# Side-chain replacements in a minibinder against a Kitasatospora STAS domain-containing protein

Target sequence: MTDSAAGRFTATVRDSAAGPVVEAVGELDYDSAPRLRGVLQRALVVHPAPVMLVVDLAGVTFCDSAGLNALLMARLDAERQDTVVRLARPTHIVARVLEISGADKVFRVDPDLPTGTDTPAG

Starting binder, 65 residues: PSLEPPLEAFARGNSPEVRRIAQELDAELKRAVERYGPDSPETRRAYEAAFARFFEKMEALRRAQ

Co-folded model of the target and the binder:
Amino acid sequence: MTDSAAGRFTATVRDSAAGPVVEAVGELDYDSAPRLRGVLQRALVVHPAPVMLVVDLAGVTFCDSAGLNALLMARLDAERQDTVVRLARPTHIVARVLEISGADKVFRVDPDLPTGTDTPAG
Amino acid sequence: PSLEPPLEAFARGNSPEVRRIAQELDAELKRAVERYGPDSPETRRAYEAAFARFFEKMEALRRAQ
Repeated sequence: MTDSAAGRFTATVRDSAAGPVVEAVGELDYDSAPRLRGVLQRALVVHPAPVMLVVDLAGVTFCDSAGLNALLMARLDAERQDTVVRLARPTHIVARVLEISGADKVFRVDPDLPTGTDTPAG
Repeated sequence: PSLEPPLEAFARGNSPEVRRIAQELDAELKRAVERYGPDSPETRRAYEAAFARFFEKMEALRRAQ
């Protein structure tokens, strides 16, 4: 009953006290990165524009250059409207990509989801 | 703060040279996970080496522009 669903990447948006949260699940690679990029773009073009967009990475089990690119492009898009993109709950493999690539220097990366009392940095 | 220059060039990722460098990185990452598993110290070391080569090549590309 679910092998095809378990092998499929999903990205969904929910509201929270901290603003929109994009929940990503699955392997983030060339095949799936366009879906994540589309969801992130949609979350950014809402009215009014969010102050903060959280990407919840707890379900992401693999990330390559395409995945990293999708996140970096979302950061660049968000900067145009003063939205801060924060990454939350990366798995060990994703955290490794963020650390080694230096992306953790340009994203706030949190072990937990923001509570809505946090002030976005930068 | 803004992206560091190699990350910004990669984020914009629209030239054949950038795509080739990214494909090389992706192959190295995939090989490491396939060989050693996602959570092993060997995979971490392979990731470190692969990203070091990637950023070196991206920096060289940025300087040539």

The site on this STAS domain-containing protein was mostly helical. One stretch of the target ran from Ser65 to Leu76, and another from His92 to Val106. Beside them lay loops carrying Glu27, Asp29, Phe62, Cys63 and Asp64. The binder faced the site with three helices.

None of these binders was made or assayed, so all structures and binding outcomes here are computed predictions. Each mutant was built from, and compared with, the best design up to that point, which I call the reference.

## 1. R44N

Arg44, on the binder's third helix, lay against the target's Arg96. In terms of predicted binding, R44N made the binder far superior to the starting design, and it became the reference.

Asn44 hydrogen-bonded to the target's His92, and the binder's Glu48 gained a salt bridge with Arg96. Removing a positive charge probably relieved repulsion and left Arg96 free to pair with the glutamate.

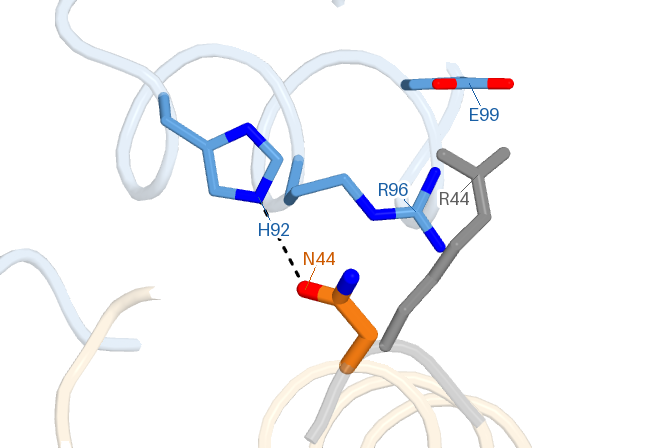
R44N near the target's His92, Arg96 and Glu99, with the old side chain gray, the new one orange and target residues blue. Each close-up shows one of several predicted models, with close polar atoms joined by dashes; a bond that most other predictions lack is treated as absent in the text.

## 2. L29I

Leu29, on the binder's second helix, rested against the target's Phe62 and Asp64. The prediction was that L29I greatly weakened binding, so leucine stayed.

Ile29 still touched Phe62 but no longer reached Asp64. Isoleucine is leucine's isomer, but it branches right next to the backbone, a shape that may have fitted this spot poorly.

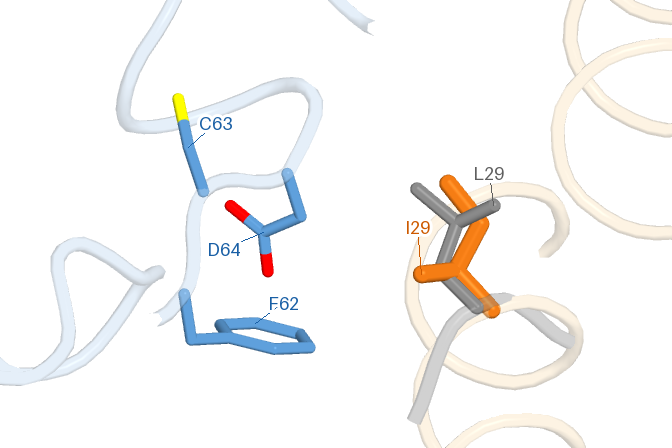
L29I with the target's Phe62, Cys63 and Asp64.

## 3. A11M

Ala11, on the binder's first helix, touched the target's Leu72 and made a backbone hydrogen bond to Asn69. With A11M, computed affinity improved, and the replacement was carried forward.

Met11 lay across the target's Leu72, Met73 and Leu76. The backbone hydrogen bonds to Asn69 from this position and from the binder's Phe10 disappeared, but covering more hydrophobic surface with a long, flexible side chain apparently outweighed that loss.

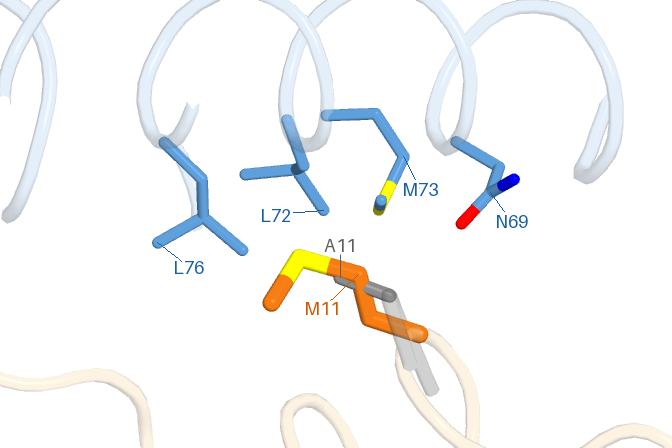
A11M with the target's Asn69, Leu72, Met73 and Leu76.

## 4. K30R

Lys30, on the binder's second helix, formed a salt bridge with the target's Glu27 and leaned on Phe62. In the model, K30R looked like a better binder than the reference and took its place.

Arg30 preserved those interactions and added a salt bridge to the target's Asp29. Arginine's broad guanidinium group can span neighboring carboxylates more easily than lysine's amine, which likely explains the gain.

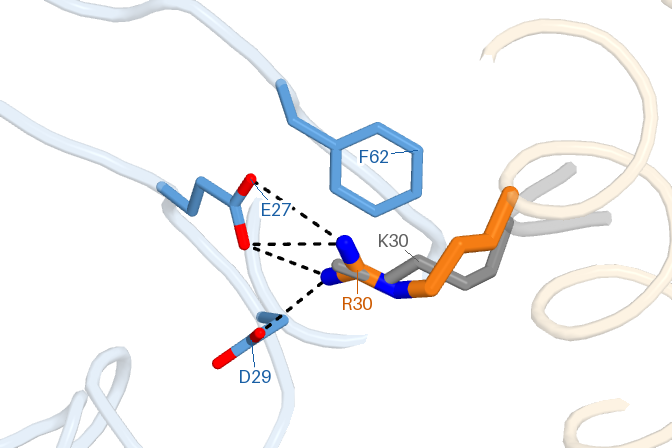
K30R with the target's Glu27, Asp29 and Phe62.

## 5. F51L

Phe51, on the binder's third helix, sat among the target's Leu68, Val97, Ile100 and Ser101. F51L hurt predicted binding badly and was dropped.

Leu51 held on to Val97 and Ile100 but lost Leu68 and Ser101. Elsewhere, the binder's Tyr47 gained a hydrogen bond to the backbone of target Cys63, and binder Glu48 settled against target Arg96. Neither compensated, which suggests that the ring's reach across this patch mattered more.

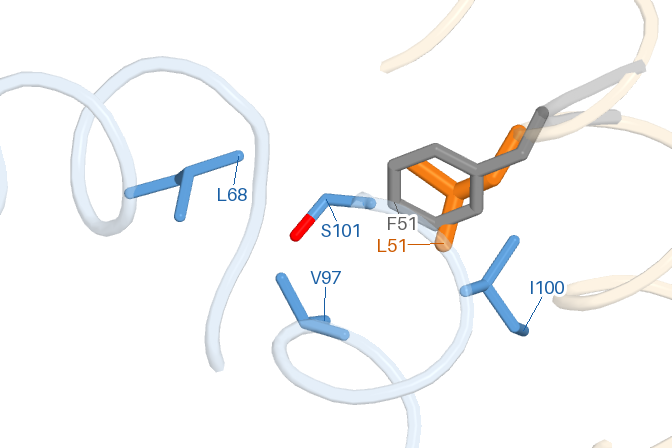
F51L with the target's Leu68, Val97, Ile100 and Ser101.

## 6. L29R

This replacement put a long, charged side chain where the binder's Leu29 met the target's Phe62 and Asp64. As modelled, L29R rendered the binder much less sticky toward the target, and it was not kept.

No reliable bound arrangement emerged, so there were no new contacts to read. Arginine might seem a natural partner for Asp64, but its length and need for solvation may have been too much for a closely packed position.

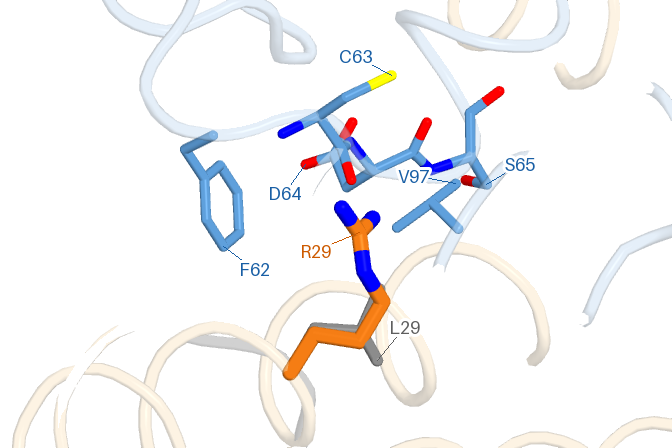
L29R laid onto the earlier design's pose, with the target's Phe62, Cys63, Asp64, Ser65 and Val97.

## 7. F51A

F51A removed the binder ring that contacted the target's Leu68, Val97, Ile100 and Ser101. For expected binding, the mutant was far inferior to the reference, which stood.

Ala51 reached only Ile100. The binder's Tyr47 also picked up contact with that residue, while Glu48 lost it. A methyl group presumably left much of the hydrophobic patch uncovered.

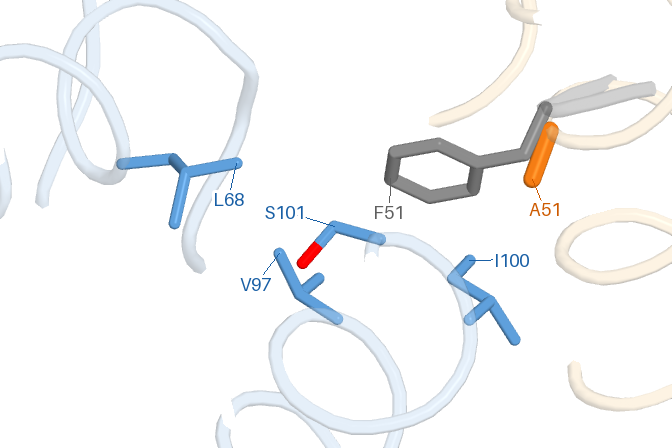
F51A with the target's Leu68, Val97, Ile100 and Ser101.

## 8. L25N

Leu25, on the binder's second helix, only grazed the target's Ser65. L25N was predicted to leave binding essentially unchanged, so the reference kept leucine.

Asn25 was just as marginal a contact. Binder Asn44 and Tyr47 gained hydrogen bonds to target His92 and the Cys63 backbone, respectively, and binder Phe51 traded target Ser101 for Ser65. These shifts brought no net benefit, and position 25 probably lay too far toward the edge to matter much.

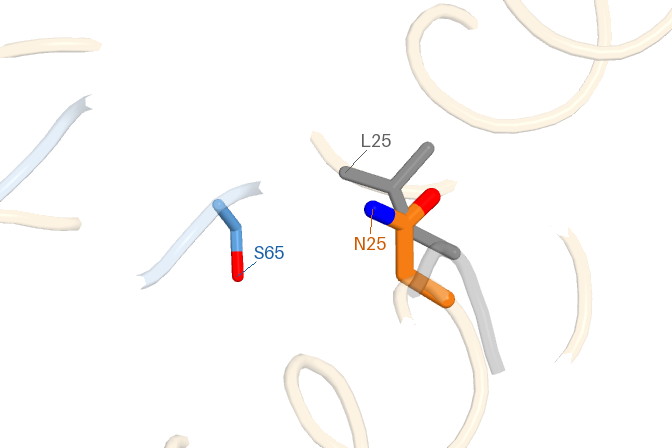
L25N with the target's Ser65.

## 9. L25F

L25F placed an aromatic ring where the binder's Leu25 brushed the target's Ser65. Computed affinity held about level, and the replacement was not adopted.

Phe25 made fuller contact with Ser65. Binder Glu4 also gained a salt bridge to target Lys105, and binder Asn44 a hydrogen bond to target Arg96. A serine offers a ring little hydrophobic surface, though the contacts do not explain why the polar additions brought nothing.

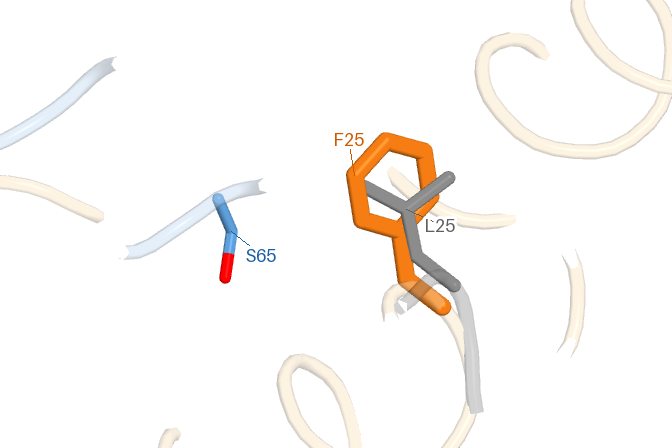
L25F with the target's Ser65.

## 10. R30H

The binder's Arg30 bridged the target's Glu27 and Asp29 while lying against Phe62. The modelled R30H variant looked like a worse binder than the reference, so arginine stayed.

His30 retained the Phe62 contact but lost the salt bridges. Histidine is shorter and mostly uncharged at neutral pH, so it was probably a poor partner for this acidic loop.

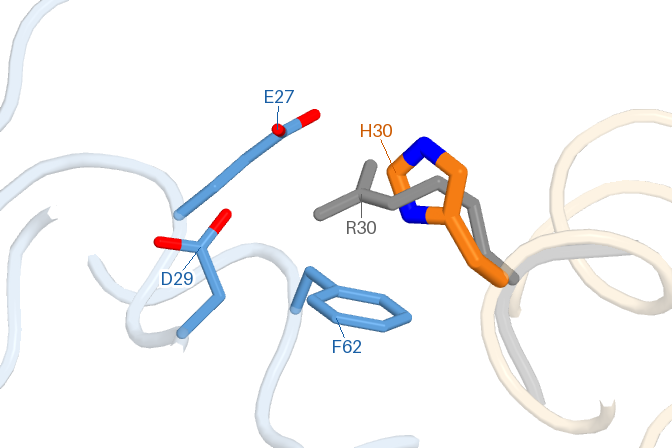
R30H with the target's Glu27, Asp29 and Phe62.

## 11. N44G

In the current reference, the binder's Asn44 made only glancing contact with the target's His92 and Arg96. N44G did not appreciably change predicted binding, and asparagine was retained.

Gly44 merely skimmed Arg96. Since the side chain could go without evident cost, the earlier gain from R44N likely came from removing arginine more than from the hydrogen bond to His92.

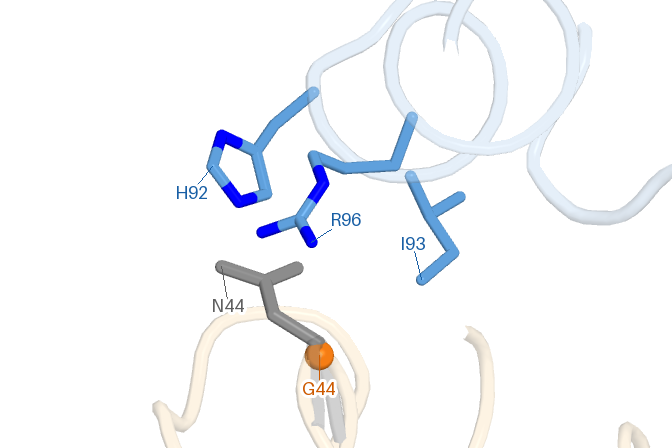
N44G with the target's His92, Ile93 and Arg96.

## 12. L29M

L29M substituted an unbranched side chain for the binder leucine that touched the target's Phe62 and Asp64. By the computation, it left the binder about as sticky as before, and the reference was unchanged.

Met29 reached the same target residues. Methionine is nonpolar, close to leucine in volume and flexible, so it could plausibly fill the same space.

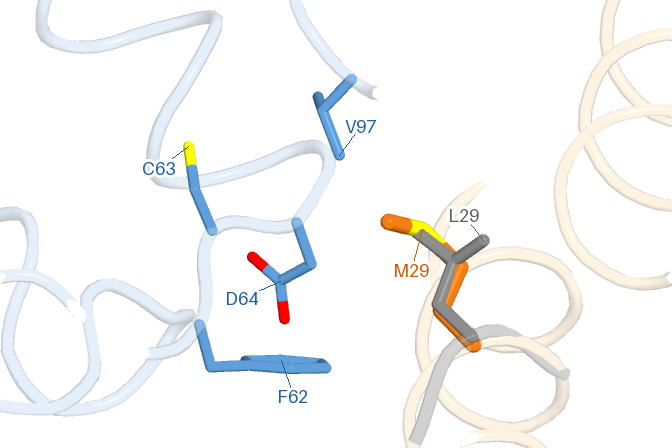
L29M with the target's Phe62, Cys63, Asp64 and Val97.

## 13. F51V

F51V put a short, branched side chain in place of the binder ring spanning the target's Leu68, Val97, Ile100 and Ser101. In predicted binding, the mutant fell far below the reference and was set aside.

Val51, like alanine, contacted only Ile100. Hydrophobic character alone was apparently insufficient without the size and shape to cover the patch.

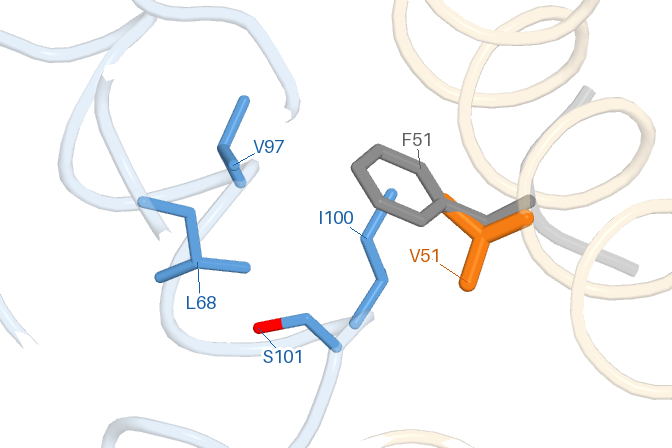
F51V with the target's Leu68, Val97, Ile100 and Ser101.

## 14. F10H

Phe10, on the binder's first helix, nestled against the target's Ser65, Leu68 and Ser101, and its backbone hydrogen bond to Asn69 was present again in this reference. F10H was expected to weaken binding and was not carried forward.

Of those partners, His10 kept only Ser65, although the binder's Met11 gained contact with Asn69. The smaller, more polar ring was likely a poorer match for the nonpolar surface of Leu68.

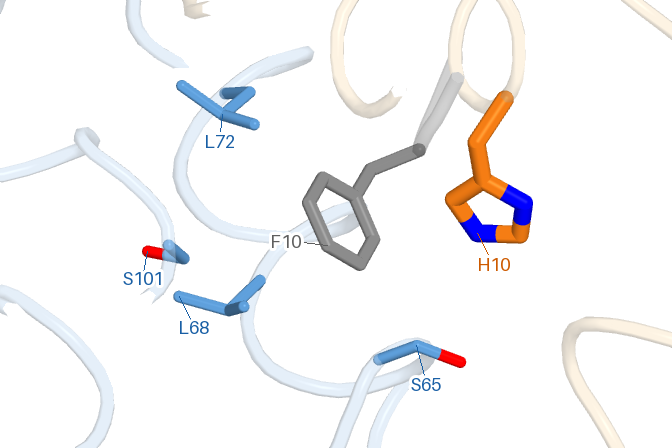
F10H with the target's Ser65, Leu68, Leu72 and Ser101.

## 15. L7N

Leu7, on the binder's first helix, covered the target's Gly102, Ala103 and Val106. With L7N, modelled affinity was roughly maintained, and leucine remained in the reference.

Asn7 lost Ala103 but still touched Gly102 and Val106, and its backbone hydrogen-bonded to the backbone of target Ser101. That bond may have offset the lost packing. The binder's Glu48 also slipped off target Ile100 without obvious penalty.

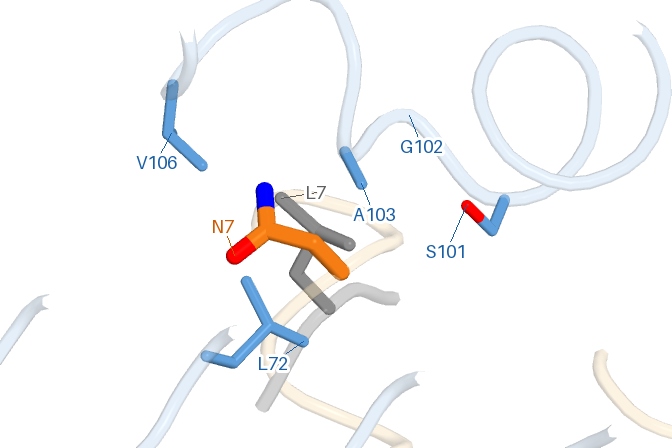
L7N with the target's Leu72, Ser101, Gly102, Ala103 and Val106.

## 16. F51D

F51D introduced a negative charge where the binder's Phe51 met the target's Leu68, Val97, Ile100 and Ser101. In the prediction, this looked like a much worse binder than the reference, and it was discarded.

The mutant could not be placed on the target with any certainty. Aspartate presumably combined the loss of the ring with the cost of stripping water from a carboxylate in largely nonpolar surroundings.

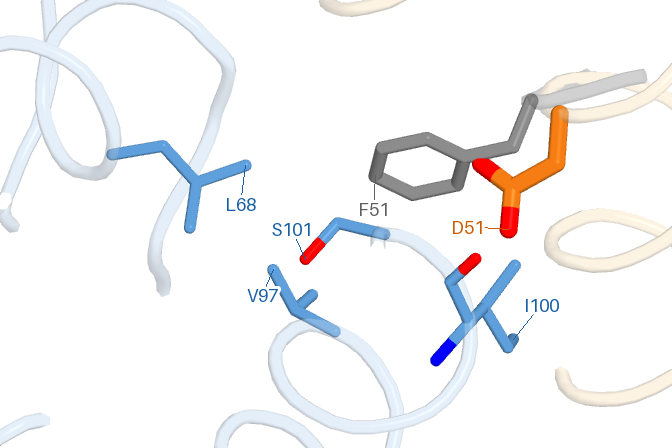
F51D laid onto the earlier design's pose, with the target's Leu68, Val97, Ile100 and Ser101.

## 17. L29A

L29A trimmed the binder leucine lying against the target's Phe62 and Asp64 to a methyl group. It hurt computed binding, so the reference stood.

Ala29 kept Phe62 and lost Asp64. Binder Asn44 gained a hydrogen bond to target His92 and contact with Arg96, and binder Tyr47 bonded to the backbone of target Cys63. Isoleucine had also lost Asp64 yet fared worse, so that contact cannot be the whole explanation. Alanine's better fit to a helix, or these added contacts, may have softened the loss.

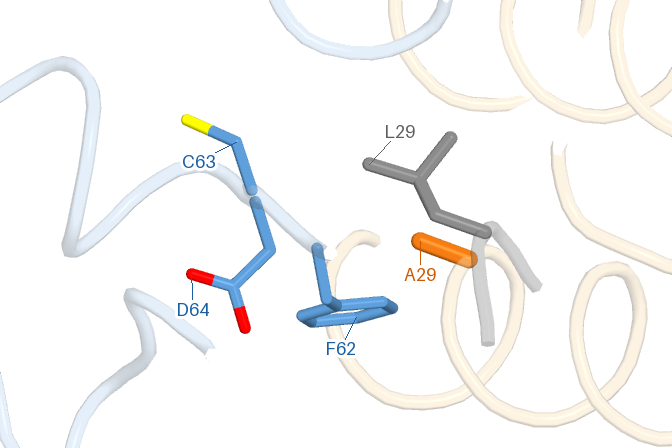
L29A with the target's Phe62, Cys63 and Asp64.

## The best design and what the target wants

The best design overall was mutant 4, carrying A11M, K30R and R44N. It was predicted to bind far better than the start, with a confidently modelled interface.

Final sequence: PSLEPPLEAFMRGNSPEVRRIAQELDAELRRAVERYGPDSPETNRAYEAAFARFFEKMEALRRAQ

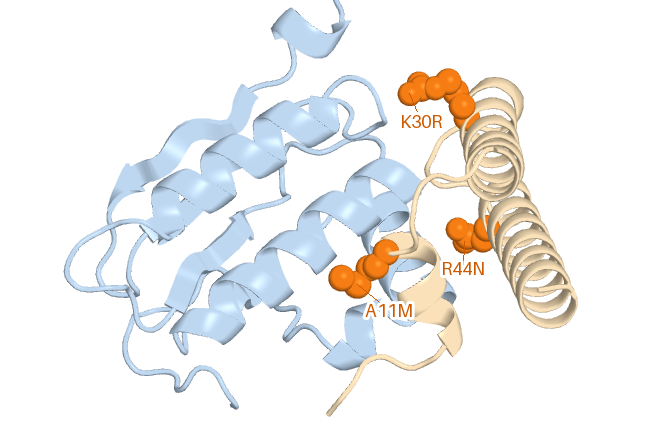
The whole final complex, with the target pale blue, the binder pale orange and the side chains that differ from the start as orange spheres.

The predictions favored large nonpolar rings at binder positions 51 and 10, both touching the target's Leu68 and Ser101, with Phe51 also covering Val97 and Ile100. Every smaller or charged replacement tried at 51 was very costly, and histidine at 10 was also a loss. At binder position 11, they preferred methionine to alanine, reaching over the target's Leu72, Met73 and Leu76.

Against the target's loops, they favored leucine or methionine at binder position 29, with alanine worse and isoleucine or arginine much worse. At position 30, arginine did best, pairing with the target's Glu27 and Asp29. At position 44, near the target's Arg96, arginine was the residue to avoid, while neutral asparagine and glycine served about equally.

Binder positions 7 and 25 tolerated the replacements tried. The binder's Leu3, Asp26, Val33, Tyr47, Glu48 and Phe55 also contacted the target but were never varied, so their preferences remain open. Overall, the predictions favored well-fitted nonpolar side chains over the target's hydrophobic surface, a positive charge facing its acidic loop, and no positive charge beside its Arg96.